# Point mutations in a minibinder against an HPF/RaiA family protein

The target was an HPF/RaiA family ribosome-associated protein from Bacteria candidate phyla.

Target sequence: MREKVKVVPQFSKSVTVQDKKLVKKIVEINLKGKMESYLKKIYARRMDAEVSLKYLITYHEESKKYDADFMLKYDGSQAIYKKEGFTILSDLVNHAFKRFKEKLSSE

Starting minibinder: MSLEERREELREMIDIVDAIRSFVLEKLDRGDPRVQAILQFLRNEIWDLLDELEKVEWQIEAEEEAAQ

All structures and outcomes described here were computed, and none was confirmed by experiment.

## Step 1: Ile14Leu

Ile14Leu, in the binder's first helix, outperformed the starting design in silico and became the running best. Both side chains lay against target Gln10, so any benefit of leucine's shape was not evident there. Elsewhere, binder Asp18 moved its hydrogen bond from Gln10 to the target's Lys13 backbone, and binder Glu65 lost a salt bridge with target Lys4.

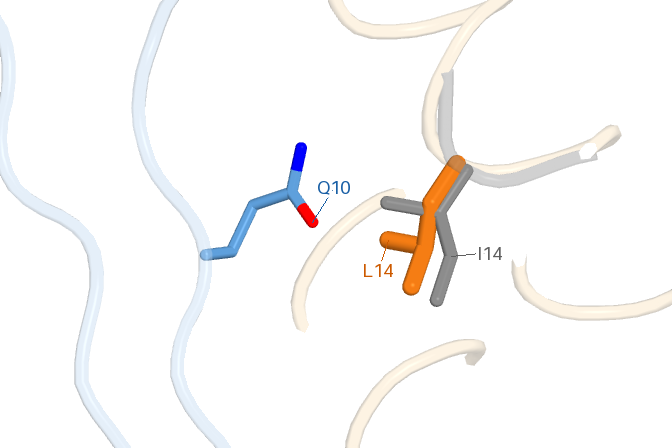
Ile14Leu beside target Gln10, with the old side chain gray, the new one orange and target residues blue. Each close-up shows one of several predicted models, with close polar atoms joined by dashes; the text follows the consensus of the predictions, so the two can differ.

## Step 2: Arg11Tyr and Leu50Asp

Arg11Tyr with Leu50Asp greatly underperformed the running best in silico, and no reliable binding mode emerged. Binder Arg11 had only grazed target Pro9, whereas Leu50, in the second helix, had rested against target Gln10. Burying an aspartate may have been costly, but the mutations were not separated.

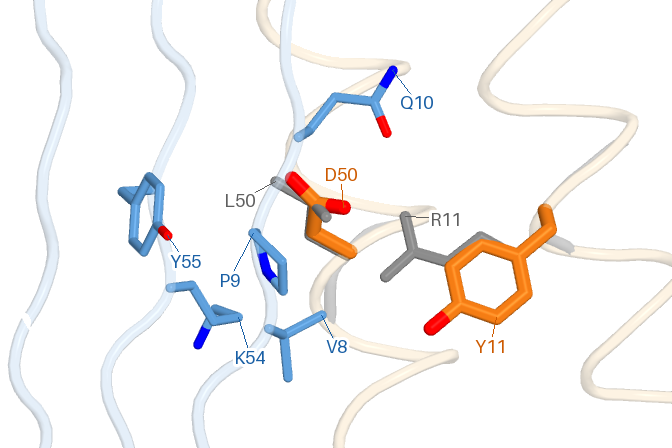
Leu50Asp and Arg11Tyr overlaid on the earlier pose, near target Val8, Pro9, Gln10, Lys54 and Tyr55.

## Step 3: Arg43Glu and Leu50Phe

With Arg43Glu and Leu50Phe, predicted binding was stronger, and both were carried forward. Binder Arg43 had paired with target Asp69 but sat near the like-charged Lys82; glutamate formed a salt bridge with that lysine instead. Binder Phe50 extended beyond leucine's contact with target Gln10 to Val8, Lys54, Tyr55 and Leu56. The pose shifted, bringing binder Arg11 against target Gln10. Better charge matching and fuller packing could each have contributed.

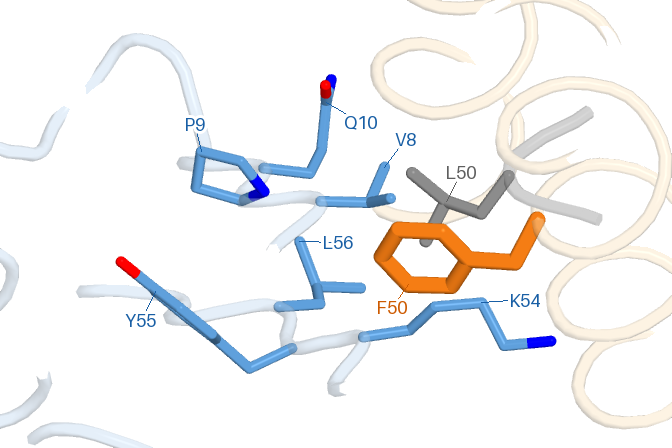
Leu50Phe among target Val8, Pro9, Gln10, Lys54, Tyr55 and Leu56.

## Step 4: Glu57Ala

Glu57Ala was predicted to destabilize the complex severely. The binder's second-helix glutamate had lain against target Val8, and the variant could not be placed with confidence. Alanine was probably too short to cover that strand residue.

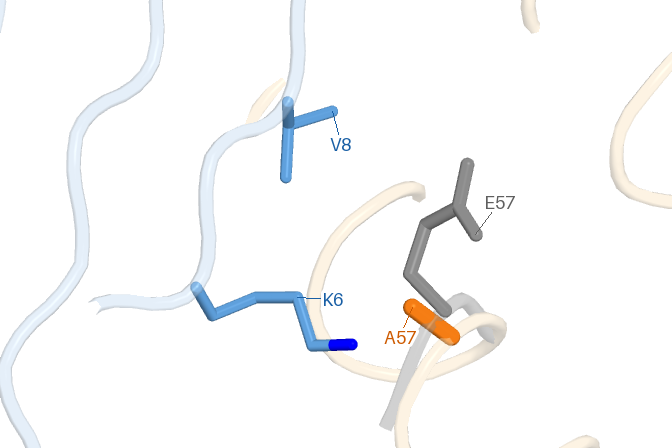
Glu57Ala superimposed on the earlier pose, with target Lys6 and Val8.

## Step 5: Arg30Trp and Phe50Val

Predicted binding was far weaker with Arg30Trp and Phe50Val, and the binder's position became uncertain. The pair removed both the salt bridge from binder loop residue Arg30 to target Glu84 and the ring that had spanned the target's strands from Val8 to Leu56. Either loss might have sufficed.

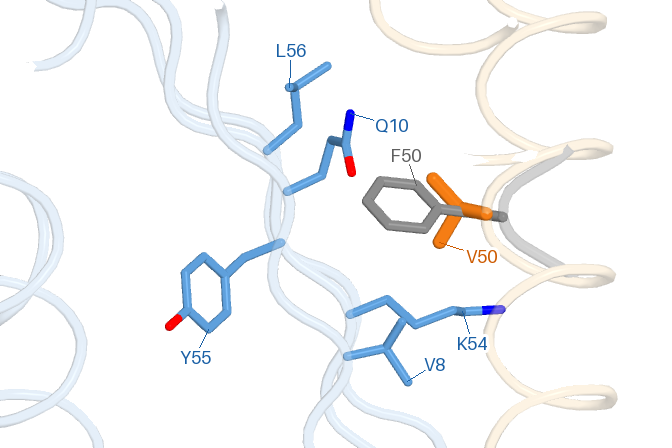
Phe50Val in the earlier pose, facing target Val8, Gln10, Lys54, Tyr55 and Leu56.

## Step 6: Leu53Asn

Leu53Asn underperformed in silico by a wide margin, yielding no dependable model of the complex. Binder Leu53 had made a nonpolar contact with target Val8. A polar amide was presumably a poor partner for valine, whose side chain offers no hydrogen bonds.

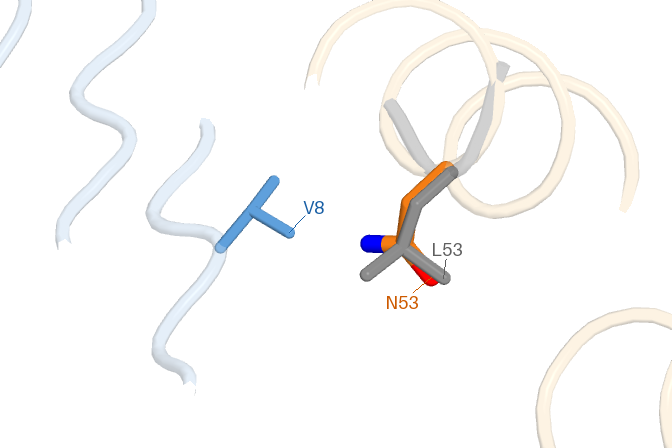
Leu53Asn overlaid on the earlier pose beside target Val8.

## Step 7: Trp58Phe

Trp58Phe gave much weaker predicted binding. Both rings leaned against target Lys6 from the binder's second helix, and the first helix even gained polar contacts with target Pro9, Gln10 and Lys13. The contacts did not explain the decline, although the larger indole may have covered the lysine better.

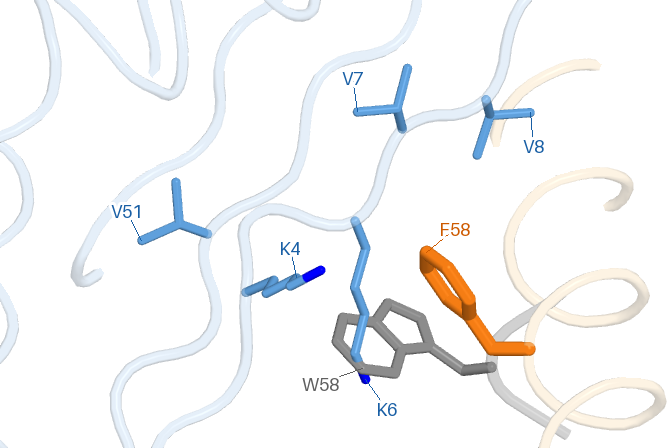
Trp58Phe near target Lys4, Lys6, Val7, Val8 and Val51.

## Step 8: Asp18Glu and Arg30His

Together, Asp18Glu and Arg30His were predicted to destabilize the complex greatly, leaving its arrangement unresolved. Binder Asp18 had fitted against target Leu56 and hydrogen-bonded to Thr58, a geometry that a longer acid might have disturbed. Histidine, short and mostly neutral, was also unlikely to replace arginine opposite target Glu84.

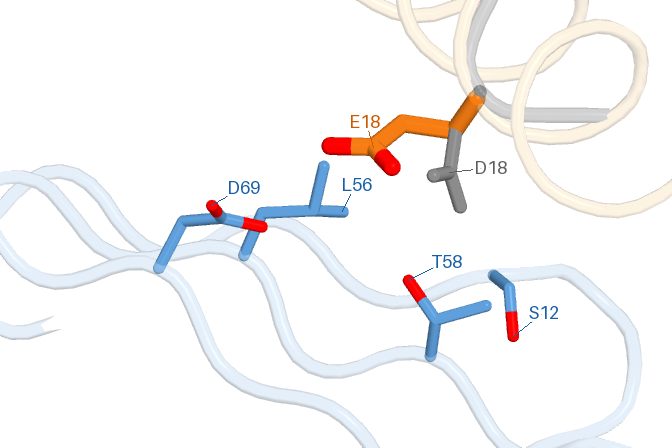
Asp18Glu placed on the earlier pose, with target Ser12, Leu56, Thr58 and Asp69.

## Step 9: Glu54Asp

Glu54Asp sharply underperformed in silico and produced no trustworthy placement. Binder Glu54 had contacted target Val8, hydrogen-bonded to Ser52 and formed salt bridges with Lys54 and Lys73. Aspartate kept the charge but was one methylene shorter, suggesting that this network depended on reach.

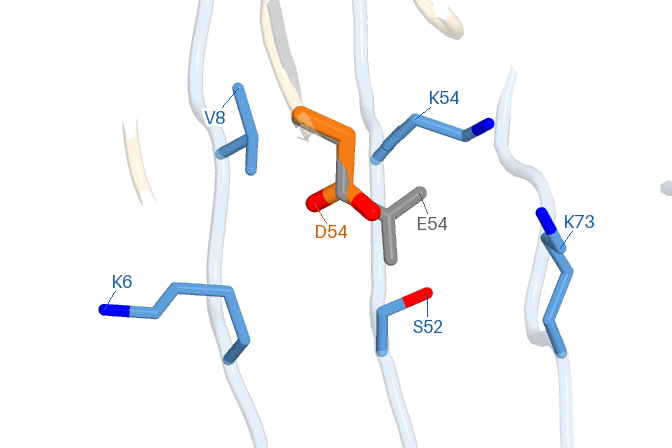
Glu54Asp in the earlier pose, among target Lys6, Val8, Ser52, Lys54 and Lys73.

## Step 10: Leu14Val and Arg30Phe

Combining Leu14Val with Arg30Phe made predicted binding far weaker, and the docking was uncertain. Valine offered less bulk toward target Gln10, and phenylalanine could not form a salt bridge with target Glu84. Every replacement of binder Arg30 had fared badly, though always alongside another mutation.

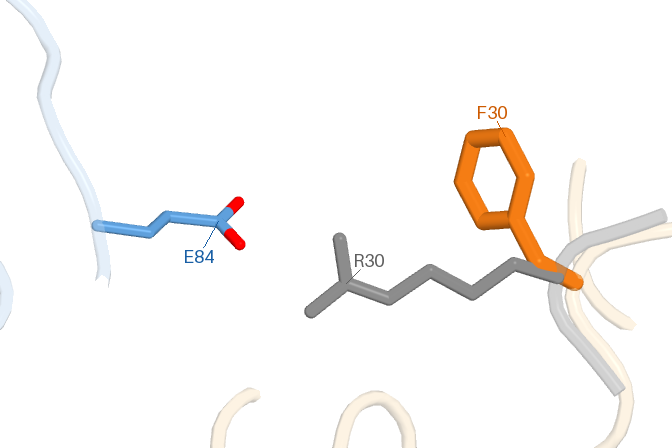
Arg30Phe superimposed on the earlier pose near target Glu84.

## Step 11: Leu14Ile and Lys27Met

Leu14Ile with Lys27Met left predicted binding essentially unchanged, and neither was adopted. The restored isoleucine still met target Gln10, while methionine gave up the salt bridge from the binder's first helix to target Glu62. That bridge appeared dispensable, and leucine's earlier advantage may have depended on context, unless the two effects cancelled.

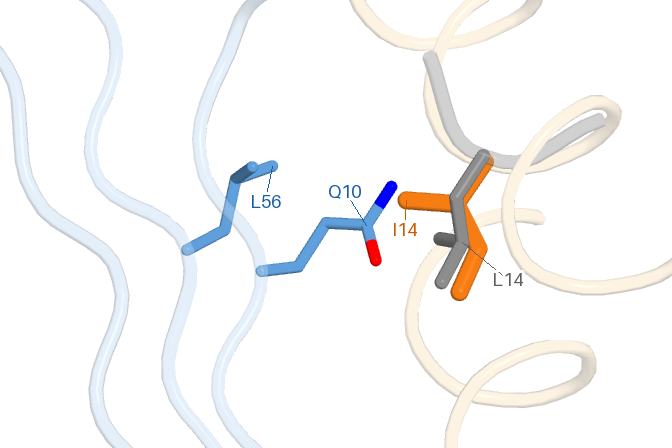
Leu14Ile with target Gln10 and Leu56.

## Step 12: Arg11Ile

A large predicted destabilization followed Arg11Ile, and no binding mode was well supported. Binder Arg11 had lain along target Gln10, with a backbone hydrogen bond between them. Stiff, β-branched isoleucine may have been unable to preserve that close approach.

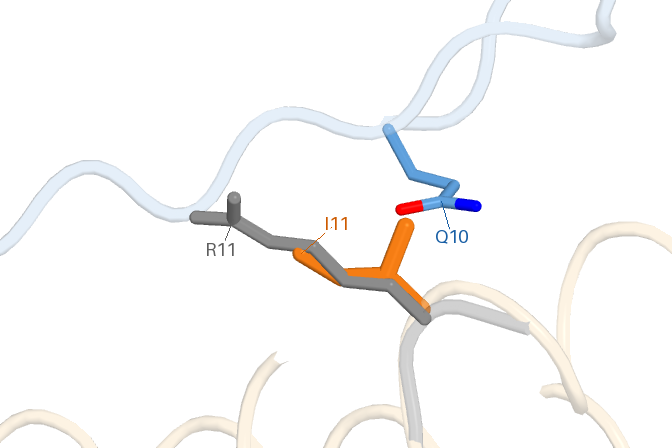
Arg11Ile overlaid on the earlier pose beside target Gln10.

## Step 13: Phe50Ile and Glu65Gln

Phe50Ile and Glu65Gln together fell far behind the running best in silico, with the binder's location in doubt. Isoleucine lacked the broad ring that had covered the target's Val8 to Leu56 patch, and glutamine removed the charge that had paired with target Lys4. That bridge had come and gone in earlier models, making the ring the likelier cause.

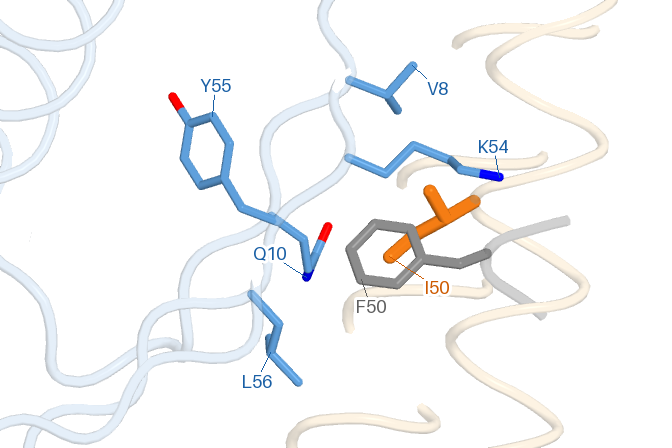
Phe50Ile placed on the earlier pose, with target Val8, Gln10, Lys54, Tyr55 and Leu56.

## Step 14: Leu28Phe and Trp47Phe

For Leu28Phe with Trp47Phe, predicted binding was much weaker and the modelled complex unreliable. Binder Leu28 was a loop residue without a lasting target partner, whereas Trp47 had covered target Lys54, Asp69 and Met71. The smaller ring was a plausible cause, though disruption of the loop could not be excluded.

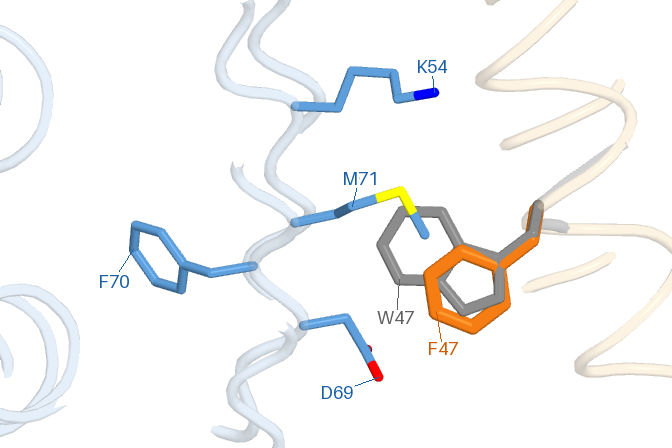
Trp47Phe in the earlier pose, facing target Lys54, Asp69, Phe70 and Met71.

## Step 15: Ala19Glu and Leu25Gln

Ala19Glu with Leu25Gln was predicted to stabilize the complex, and this variant became the running best. Neither residue at binder position 19 engaged the target consistently. Leu25 had brushed target Asp67 and Glu84, and glutamine added only a marginal approach to His60. An amide may have suited this polar edge, but the contacts did not establish the source of the gain.

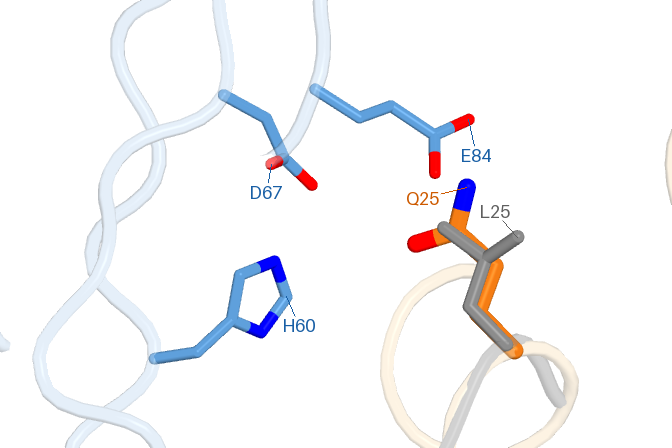
Leu25Gln near target His60, Asp67 and Glu84.

## Step 16: Ser22Ile

Ser22Ile underperformed the new running best in silico. In the binder's first helix, serine had just reached target Thr58 and His60, whereas isoleucine pressed against both. The added contact brought no benefit, perhaps because nonpolar bulk crowded these polar residues.

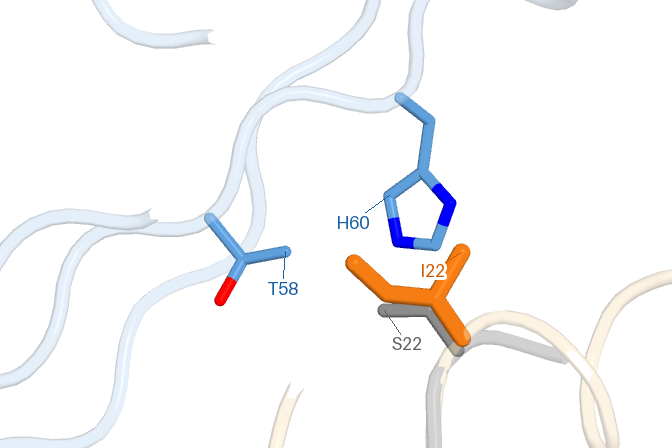
Ser22Ile against target Thr58 and His60.

## Step 17: Asp15Asn and Ser22Ile

Predicted binding was weaker when Asp15Asn accompanied Ser22Ile. Binder Asn15 kept aspartate's contact with target Lys13 and added a hydrogen bond to Gln10, while Ile22 again met target Thr58 and His60. Ser22Ile had already been unfavorable alone, and the new bond did not rescue it.

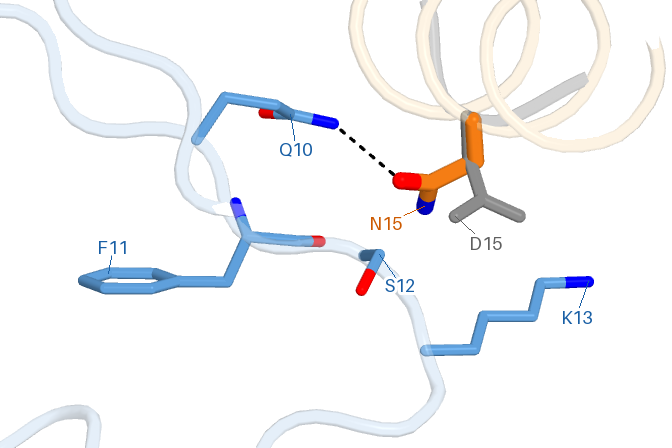
Asp15Asn with target Gln10, Phe11, Ser12 and Lys13.

## Step 18: Leu14Asn and Phe50Met

Leu14Asn and Phe50Met were jointly predicted to destabilize the complex. Binder Asn14 stayed against target Gln10 and hydrogen-bonded to it, but Met50 retained only target Val8 and Gln10, losing Lys54, Tyr55 and Leu56. The pose shifted, and new polar contacts apparently failed to compensate for the reduced packing.

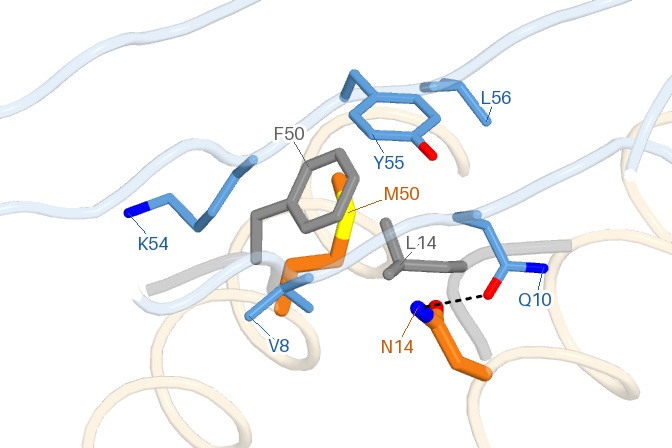
Phe50Met and Leu14Asn near target Val8, Gln10, Lys54, Tyr55 and Leu56.

## Step 19: Asp15Asn and Ile46Phe

Asp15Asn with Ile46Phe greatly underperformed in silico. Binder Asn15 exchanged contact with target Lys13 for a hydrogen bond to Gln10. In the second helix, Phe46 kept isoleucine's contact with target Leu56 and reached Asp69, but binder Phe50 lost touch with Leu56. The rings may have competed for space, although neutralizing Asp15 could also have contributed.

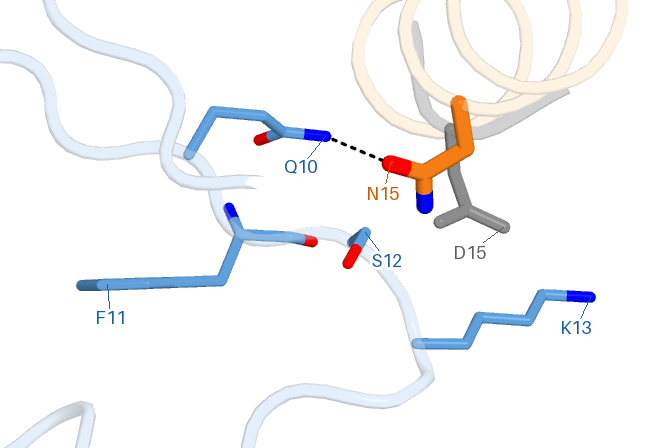
Asp15Asn beside target Gln10, Phe11, Ser12 and Lys13.

## Final design and target preferences

The best design overall came from step 15 and carried Ile14Leu, Ala19Glu, Leu25Gln, Arg43Glu and Leu50Phe. It far outperformed the starting design in silico, with a confidently predicted interface.

Final sequence: MSLEERREELREMLDIVDEIRSFVQEKLDRGDPRVQAILQFLENEIWDLFDELEKVEWQIEAEEEAAQ

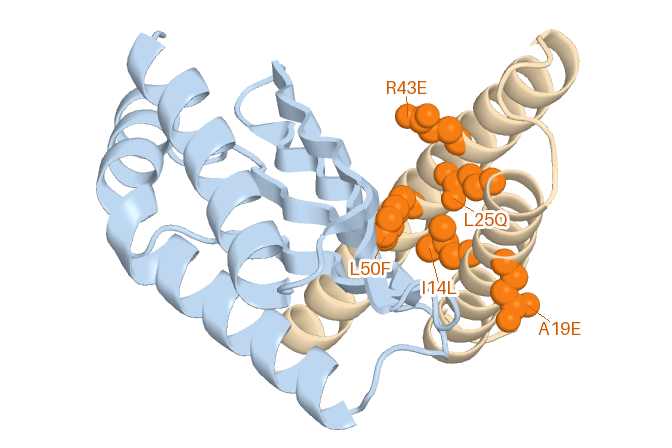
The final complex, with the target pale blue, the binder pale orange and side chains differing from the start as orange spheres.

The predictions favored broad coverage of the target's strands by the binder's second helix. Single mutations supported nonpolar Leu53 and long Glu57 over target Val8, tryptophan at position 58 against target Lys6, and a full-length Glu54 reaching target Ser52, Lys54 and Lys73. Paired mutations suggested large aromatics at binder positions 47 and 50, around target Lys54, and an acid at 43 facing target Lys82.

In the first helix, the models favored Arg11 and leucine or isoleucine at 14 beside target Gln10, and small Ser22 near target Thr58 and His60. Less direct evidence supported Asp18 against target Thr58, polar Gln25 at the edge and, in the loop, Arg30 opposite target Glu84.

The predictions argued against shrinking the aromatic anchors, shortening the glutamates, placing a short polar side chain on target Val8, or adding bulk at binder position 22 and possibly 46. Extra hydrogen bonds to target Gln10 were not enough to improve predicted binding.